Engineer: What surface does this minibinder cover?

Analyst: It lies across strands and loops rich in methionines, aromatic residues, arginines and lysines, on a TfoX N-terminal domain-containing protein from Candidatus Rokubacteria bacterium. All structures and binding effects here come from computation, not measurement.

Engineer: Here is the target: MPAGAGVKWPPAPAALVRRFALATGRLRGVEARKMFGYPAVFVNGNMIAGLVRDRMAIRLAAGDRERFLVLPGATPFIAMKGRVMKQWAVVPPAMLKSPAQLGRWLTRALAHGRSLAPKPVRRSRAK

And the starting binder, our first parent: MDDEDMFKLIRKLVESGLSEYSDEEITEGMFFVAKVTLFGIPVTKEEEKLMNKFMDLVDKLED

Predicted complex (target, then binder):
Amino acid sequence: MPAGAGVKWPPAPAALVRRFALATGRLRGVEARKMFGYPAVFVNGNMIAGLVRDRMAIRLAAGDRERFLVLPGATPFIAMKGRVMKQWAVVPPAMLKSPAQLGRWLTRALAHGRSLAPKPVRRSRAK
Amino acid sequence: MDDEDMFKLIRKLVESGLSEYSDEEITEGMFFVAKVTLFGIPVTKEEEKLMNKFMDLVDKLED
């Protein structure tokens, strides 16, 4: 079967979408978007967090990412077998229930995103 | 956007060697590859090779 022809991407769980929106809504200077139907946030054209399937991914500076990955249940974000997205980690499920902890890490992600070179944001209406 | 549009984007990025890329385009490609993998979407051998080439280039860029 040809890959991707007419495949529907299932929506993220509603509870996860709500938790993501609440947590990222406290951040100043971010742009909210959807990528393939999944919520994501950007600062100065650089993505810092987003949902994929039933998981939340977060973009962190190298040192912060190392400390994040020590947390129970945190994992690298794997794009395909053997391919780790070096700037990204998957938020552990327990942290999704801890708004204060999640908020602290998102604040660090925001600071990292602001430290990156500004990139043009691609102008697109529907995706 | 359907998967064919994304494979066209990934092919363009690979052919350019990520030259003059935008962070948004690279990130879209990486998240697409991850979603294909996580959902177990079947891909052709040619598409899998393309995704591997893309990730090889991204890995070099992020070094």

What happens if the binder takes phenylalanine 32 to leucine, leucine 38 to phenylalanine, phenylalanine 39 to leucine and aspartate 56 to tryptophan?

Analyst: That mutant scores below the parent. Originally, Phe32, Leu38 and Phe39 cover a target patch including Trp9, Phe36 and Val52, while binder Asp56 pairs with target Arg83. The mutant cannot be placed reliably, and no single mutation can be blamed.

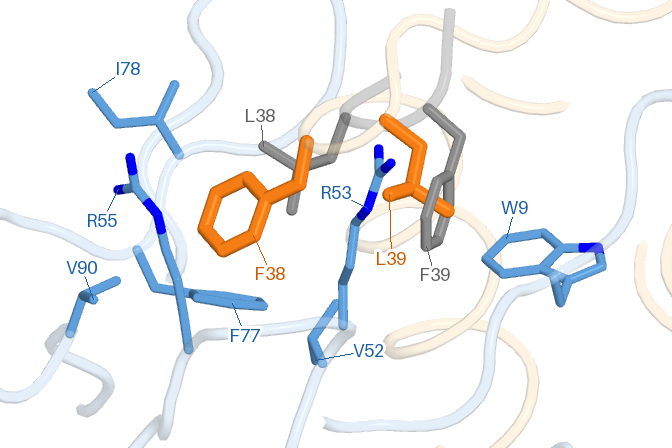
Leucine 38 to phenylalanine and phenylalanine 39 to leucine near target Trp9, Val52 and Arg53, with old side chains gray, new ones orange and target residues blue. These views use one predicted model apiece and draw its polar contacts as dashes; the text counts only contacts that most of the models share.

Engineer: And aspartate 56 to glutamine alone?

Analyst: It is expected to hurt. The new pose is uncertain, but a neutral amide cannot keep the salt bridge from helix 3 to target Arg83, which may explain the loss.

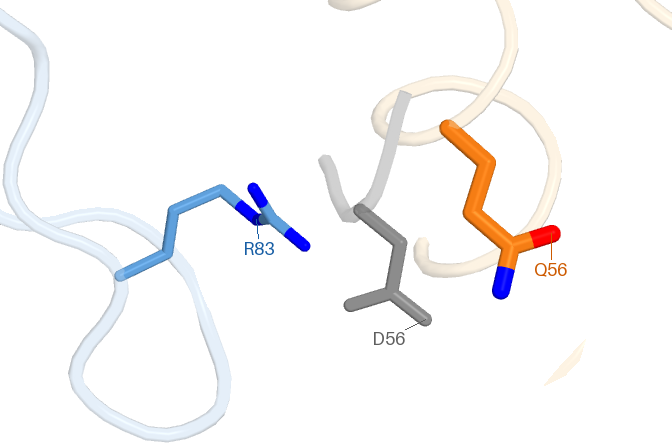
Aspartate 56 to glutamine beside target Arg83.

Engineer: What about lysine 35 to leucine?

Analyst: The calculation strongly favors it, and it becomes the parent. Both residues reach from helix 2 to target Trp9, Phe36, Tyr38 and Val52. Leucine probably fills this nonpolar pocket without the cost of stripping water from a charge.

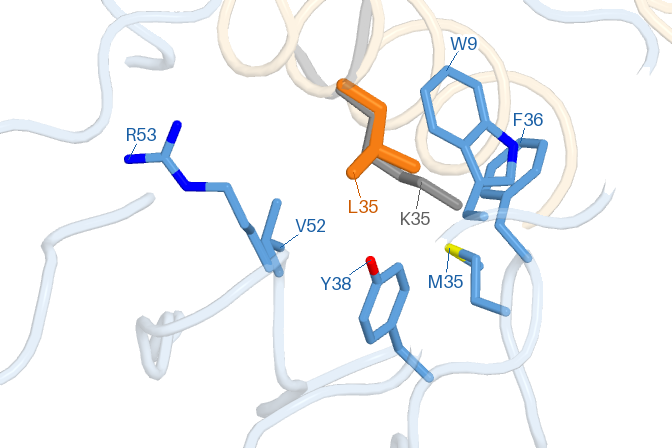
Lysine 35 to leucine among target Trp9, Phe36, Tyr38 and Val52.

Engineer: Aspartate 23 to tyrosine?

Analyst: This is disfavored. Early in helix 2, Asp23 forms a salt bridge with target Arg59. Tyrosine instead rests against target Lys119, apparently a poor exchange.

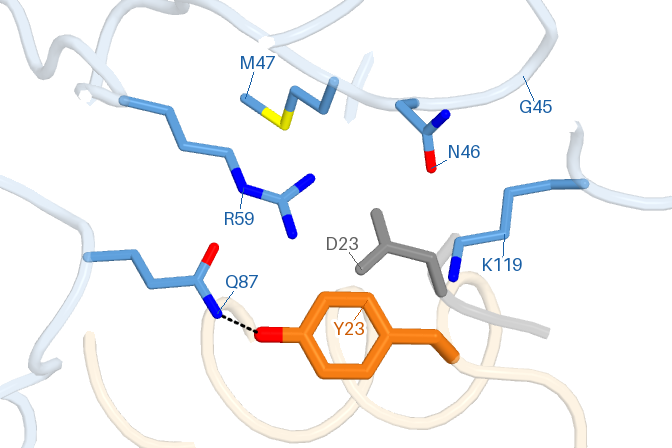
Aspartate 23 to tyrosine near target Arg59 and Lys119.

Engineer: Methionine 30 to valine, with asparagine 52 to valine?

Analyst: The mutant scores about level with the parent, which stays. Position 30 still touches target Met85. Position 52 keeps target Met80 but loses its hydrogen bonds to Arg83, suggesting those are dispensable here.

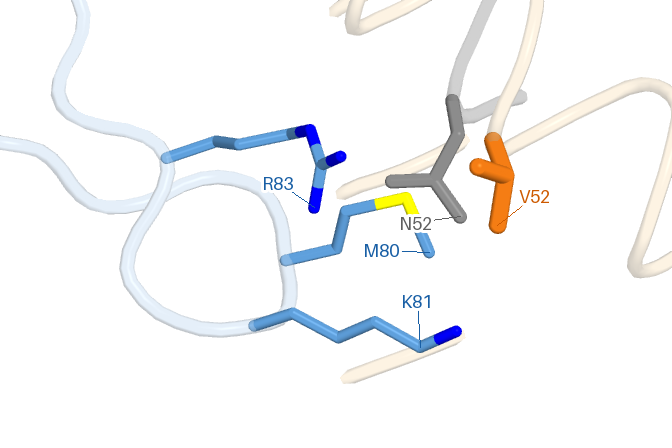
Asparagine 52 to valine near target Met80 and Arg83.

Engineer: How about methionine 55 to aspartate and aspartate 56 to glutamate?

Analyst: They are expected to hurt badly. In the parent, Met55 lies against target Ala79, Met80 and Arg83, and Asp56 pairs with that arginine. No dependable pose emerges. Putting charge in a packed site may be costly, though the longer acid at 56 could also contribute.

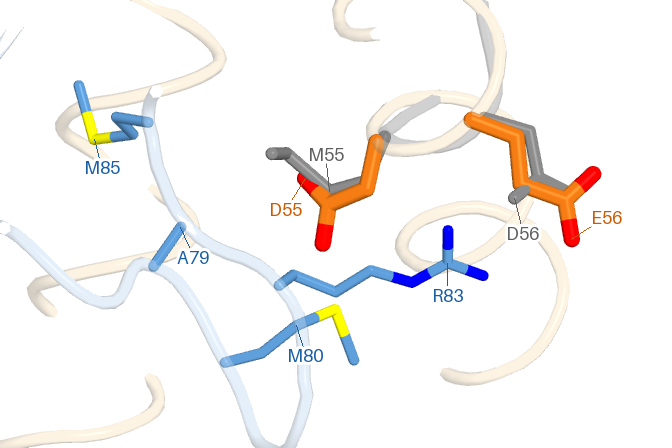
Methionine 55 to aspartate and aspartate 56 to glutamate, overlaid on the parent's pose near target Met80 and Arg83.

Engineer: Glutamate 24 to lysine, plus phenylalanine 32 to tyrosine?

Analyst: The calculation is roughly indifferent, so the parent stays. Tyr32 preserves the ring contacts with target Trp9 and Phe36. Lys24 still touches target Phe42 but replaces a salt bridge to Arg33 with neighboring positive charges. The contacts don't explain why that is tolerated.

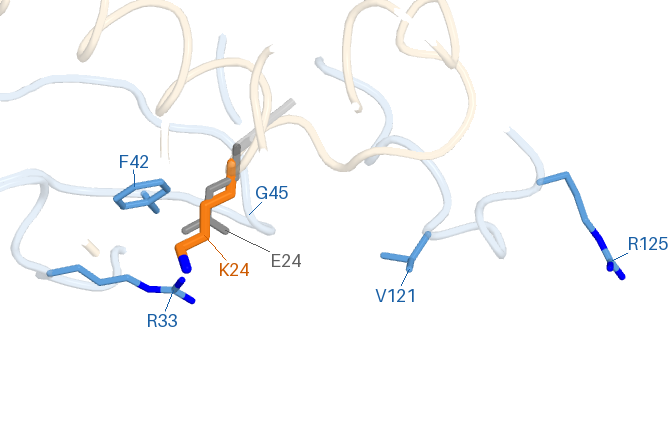
Glutamate 24 to lysine beside target Arg33 and Phe42.

Engineer: Phenylalanine 39 to tryptophan and methionine 51 to tryptophan?

Analyst: That pair scores far below the parent. Phe39 sits against target Trp9, Pro10 and Arg53, and Met51 against target Met80. The mutant has no trustworthy placement, perhaps because one or both tryptophans are too bulky.

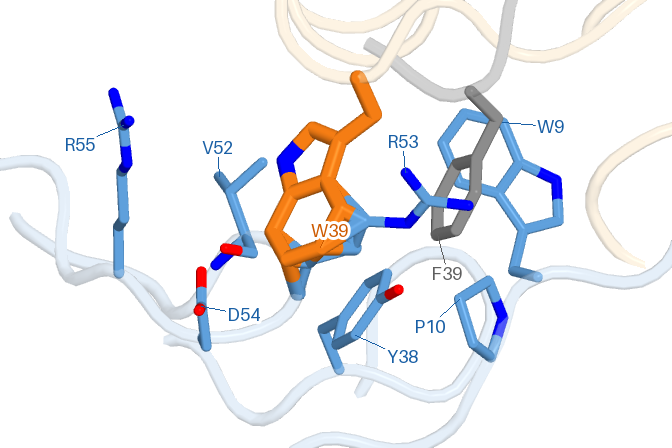
Phenylalanine 39 to tryptophan near target Trp9, Pro10 and Arg53.

Engineer: Methionine 30 to glutamine, with asparagine 52 to glutamate?

Analyst: This scores above the parent and replaces it. Gln30 keeps target Met85, while Glu52 lies against target Met80 and Arg83 without the former hydrogen bonds. An acid may suit that positive neighborhood, but neither mutation is isolated, and binder Glu20 also gains a salt bridge to target Arg122.

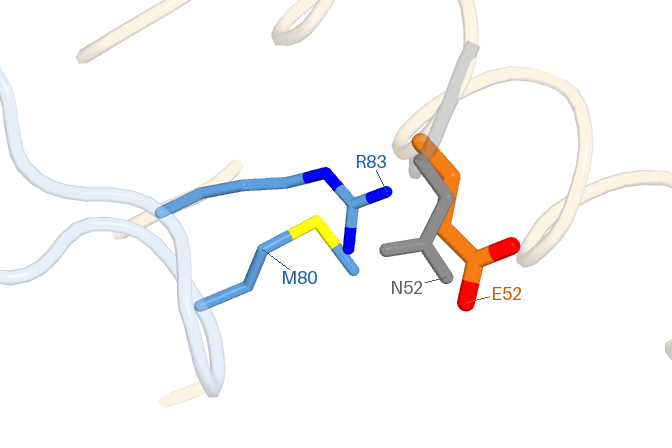
Asparagine 52 to glutamate beside target Met80 and Arg83.

Engineer: What of glutamate 20 to leucine, leucine 35 to alanine, aspartate 56 to glycine and glutamate 62 to alanine?

Analyst: The calculation strongly disfavors them. The binder shifts, and Ala35 no longer reaches target Phe36 or Tyr38. Positions 20 and 56 lose their salt bridges to target Arg122 and Arg83, and 62 its hydrogen bond to target Gln87. An underfilled pocket and lost polar contacts probably share the blame.

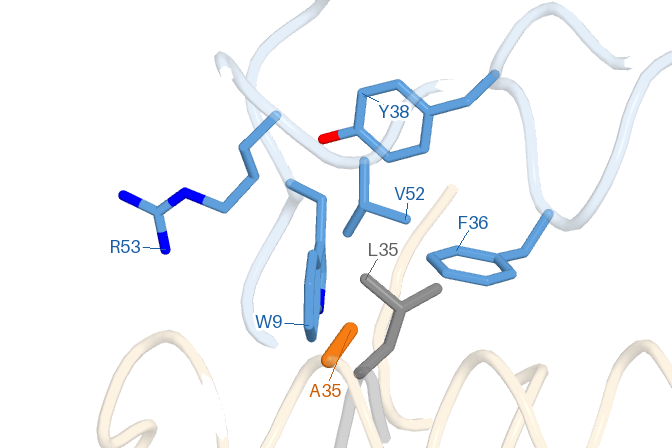
Leucine 35 to alanine near target Trp9, Phe36, Tyr38 and Val52.

Engineer: Glutamate 28 to alanine, threonine 37 to arginine, glutamate 48 to lysine and aspartate 59 to asparagine?

Analyst: Together they are expected to help, giving a new parent. Arg37 keeps threonine's hydrogen bond to the target backbone at Ala79 and adds one at Ile78, despite lying near target Arg55. Asn59 trades a salt bridge with target Lys86 for a hydrogen bond to the Val84 backbone. Ala28 loses most contact with target Met35 and Phe36, and position 48 only grazes Met80 either way. The added backbone bonds may account for the gain, but no mutation is isolated.

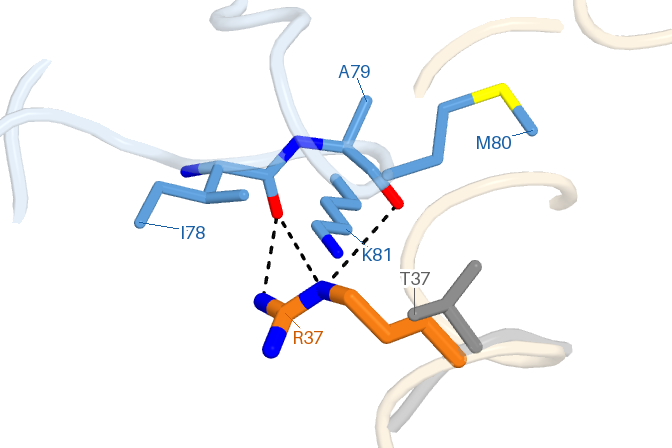
Threonine 37 to arginine beside target Ile78, Ala79 and Met80.

Engineer: Aspartate 3 to asparagine, glutamate 4 to tryptophan, glutamate 25 to methionine and glutamate 62 to glutamine?

Analyst: Little change is predicted, and the parent remains. In helix 1, Asn3 gains contact with target Gly4 and Trp9, while Trp4 merely brushes target Pro2 and Ala5. Position 25 lets go of target Arg123, and 62 keeps Gln87. Small gains and losses may cancel.

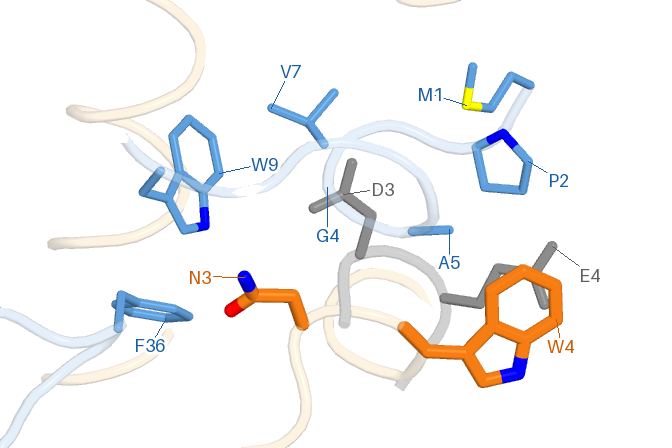
Aspartate 3 to asparagine and glutamate 4 to tryptophan near target Pro2, Gly4, Ala5 and Trp9.

Engineer: Glutamate 25 to tyrosine, valine 33 to phenylalanine, leucine 35 to tyrosine and arginine 37 to valine?

Analyst: This mutant scores far below the parent. Tyr35 keeps the pocket contacts and adds a hydrogen bond to the target backbone at Leu51. But Val37 loses arginine's backbone bonds, Phe33 loses target Met80, and Tyr25 leaves target Arg123. Those losses may dominate, so tyrosine's own effect at 35 is unclear.

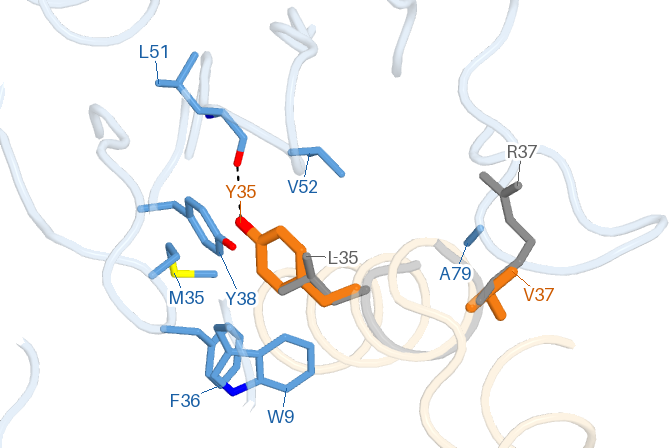
Leucine 35 to tyrosine and arginine 37 to valine near target Trp9, Tyr38, Leu51 and Ala79.

Engineer: Phenylalanine 32 to methionine, valine 33 to alanine, alanine 34 to leucine and leucine 35 to glutamine?

Analyst: These are expected to hurt severely. In the parent, this stretch of helix 2 covers the target's aromatic pocket and its Phe77, Ala79 and Met80. The mutant's position is unresolved. Leu34 might crowd target Phe77, and Gln35 returns polarity to a nonpolar site.

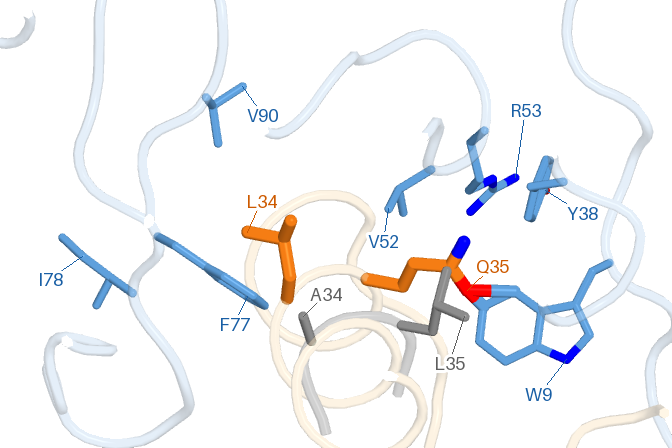
Leucine 35 to glutamine and alanine 34 to leucine near target Trp9, Tyr38, Val52 and Phe77.

Engineer: Arginine 37 to asparagine, with methionine 55 to tryptophan?

Analyst: The pair is heavily disfavored. Asn37 keeps the hydrogen bond to target Ala79 but loses Ile78. Trp55 adds target Met85 to methionine's contacts, yet binder Glu52 and Asn59 lose their holds on target Arg83 and Val84. Shorter reach at 37, bulk at 55, or both could be responsible.

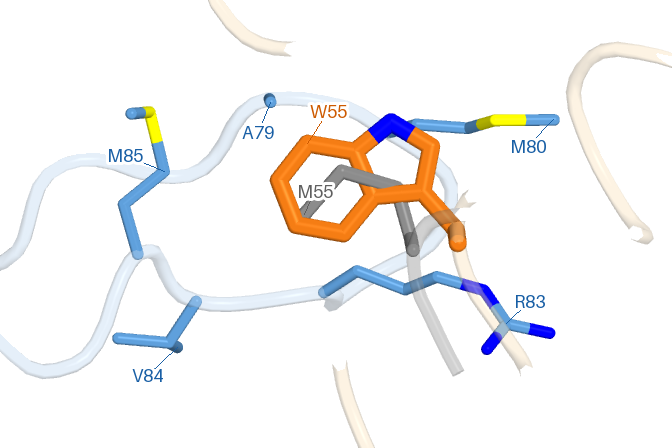
Methionine 55 to tryptophan among target Ala79, Met80, Arg83 and Met85.

Engineer: Isoleucine 10 to lysine, glutamate 20 to isoleucine, tyrosine 21 to lysine and glutamate 52 to lysine?

Analyst: They score far below the parent, where Glu20, Tyr21 and Glu52 meet target Arg122, Lys119 and Arg83, respectively. No convincing pose results. The positive surface may repel the added lysines, and Ile10, which has no lasting target contact, might support the binder's fold.

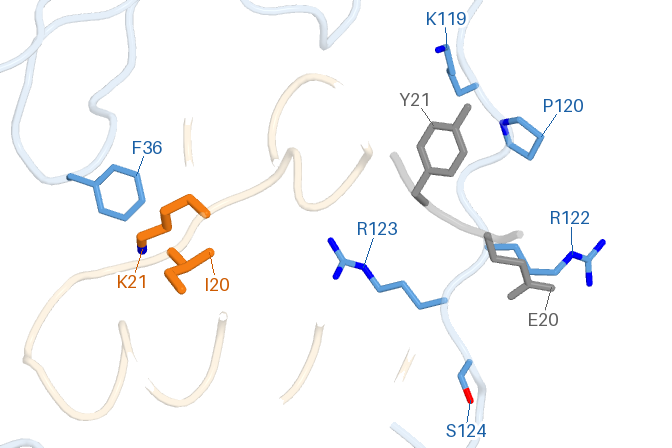
Glutamate 20 to isoleucine and tyrosine 21 to lysine, overlaid on the parent's pose near target Lys119 and Arg122.

Engineer: Which design comes out best?

Analyst: This one: MDDEDMFKLIRKLVESGLSEYSDEEITAGQFFVALVRLFGIPVTKEEKKLMEKFMDLVNKLED

It carries Leu35, then Gln30 and Glu52, then Ala28, Arg37, Lys48 and Asn59. It scores far above the start, with a confidently predicted interface.

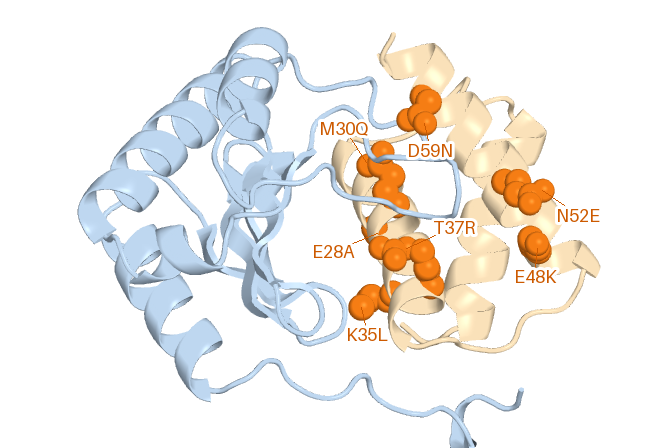
The final complex, with the target pale blue, the binder pale orange and side chains that differ from the start as orange spheres.

Engineer: So what does this target want from a binder?

Analyst: The predictions favor a nonpolar face on helix 2. The clearest gain is leucine at 35, among target Trp9, Phe36, Tyr38 and Val52. Around it, the best binder keeps aromatic rings at 31, 32 and 39 and small residues at 33 and 34, with methionines at 51 and 55 against target Met80.

At the edges, they favor aspartates at 23 and 56, facing target Arg59 and Arg83. Arginine at 37 and asparagine at 59, both bonding to the target backbone, and glutamate at 52 are supported only in combination. The calculation argues against lysine at 35 and against losing either aspartate. Less certainly, it disfavors alanine or glutamine at 35, tryptophan at 39, 51 or 55, an acid at 55, and lysines at 21 and 52 facing the target's positive loops.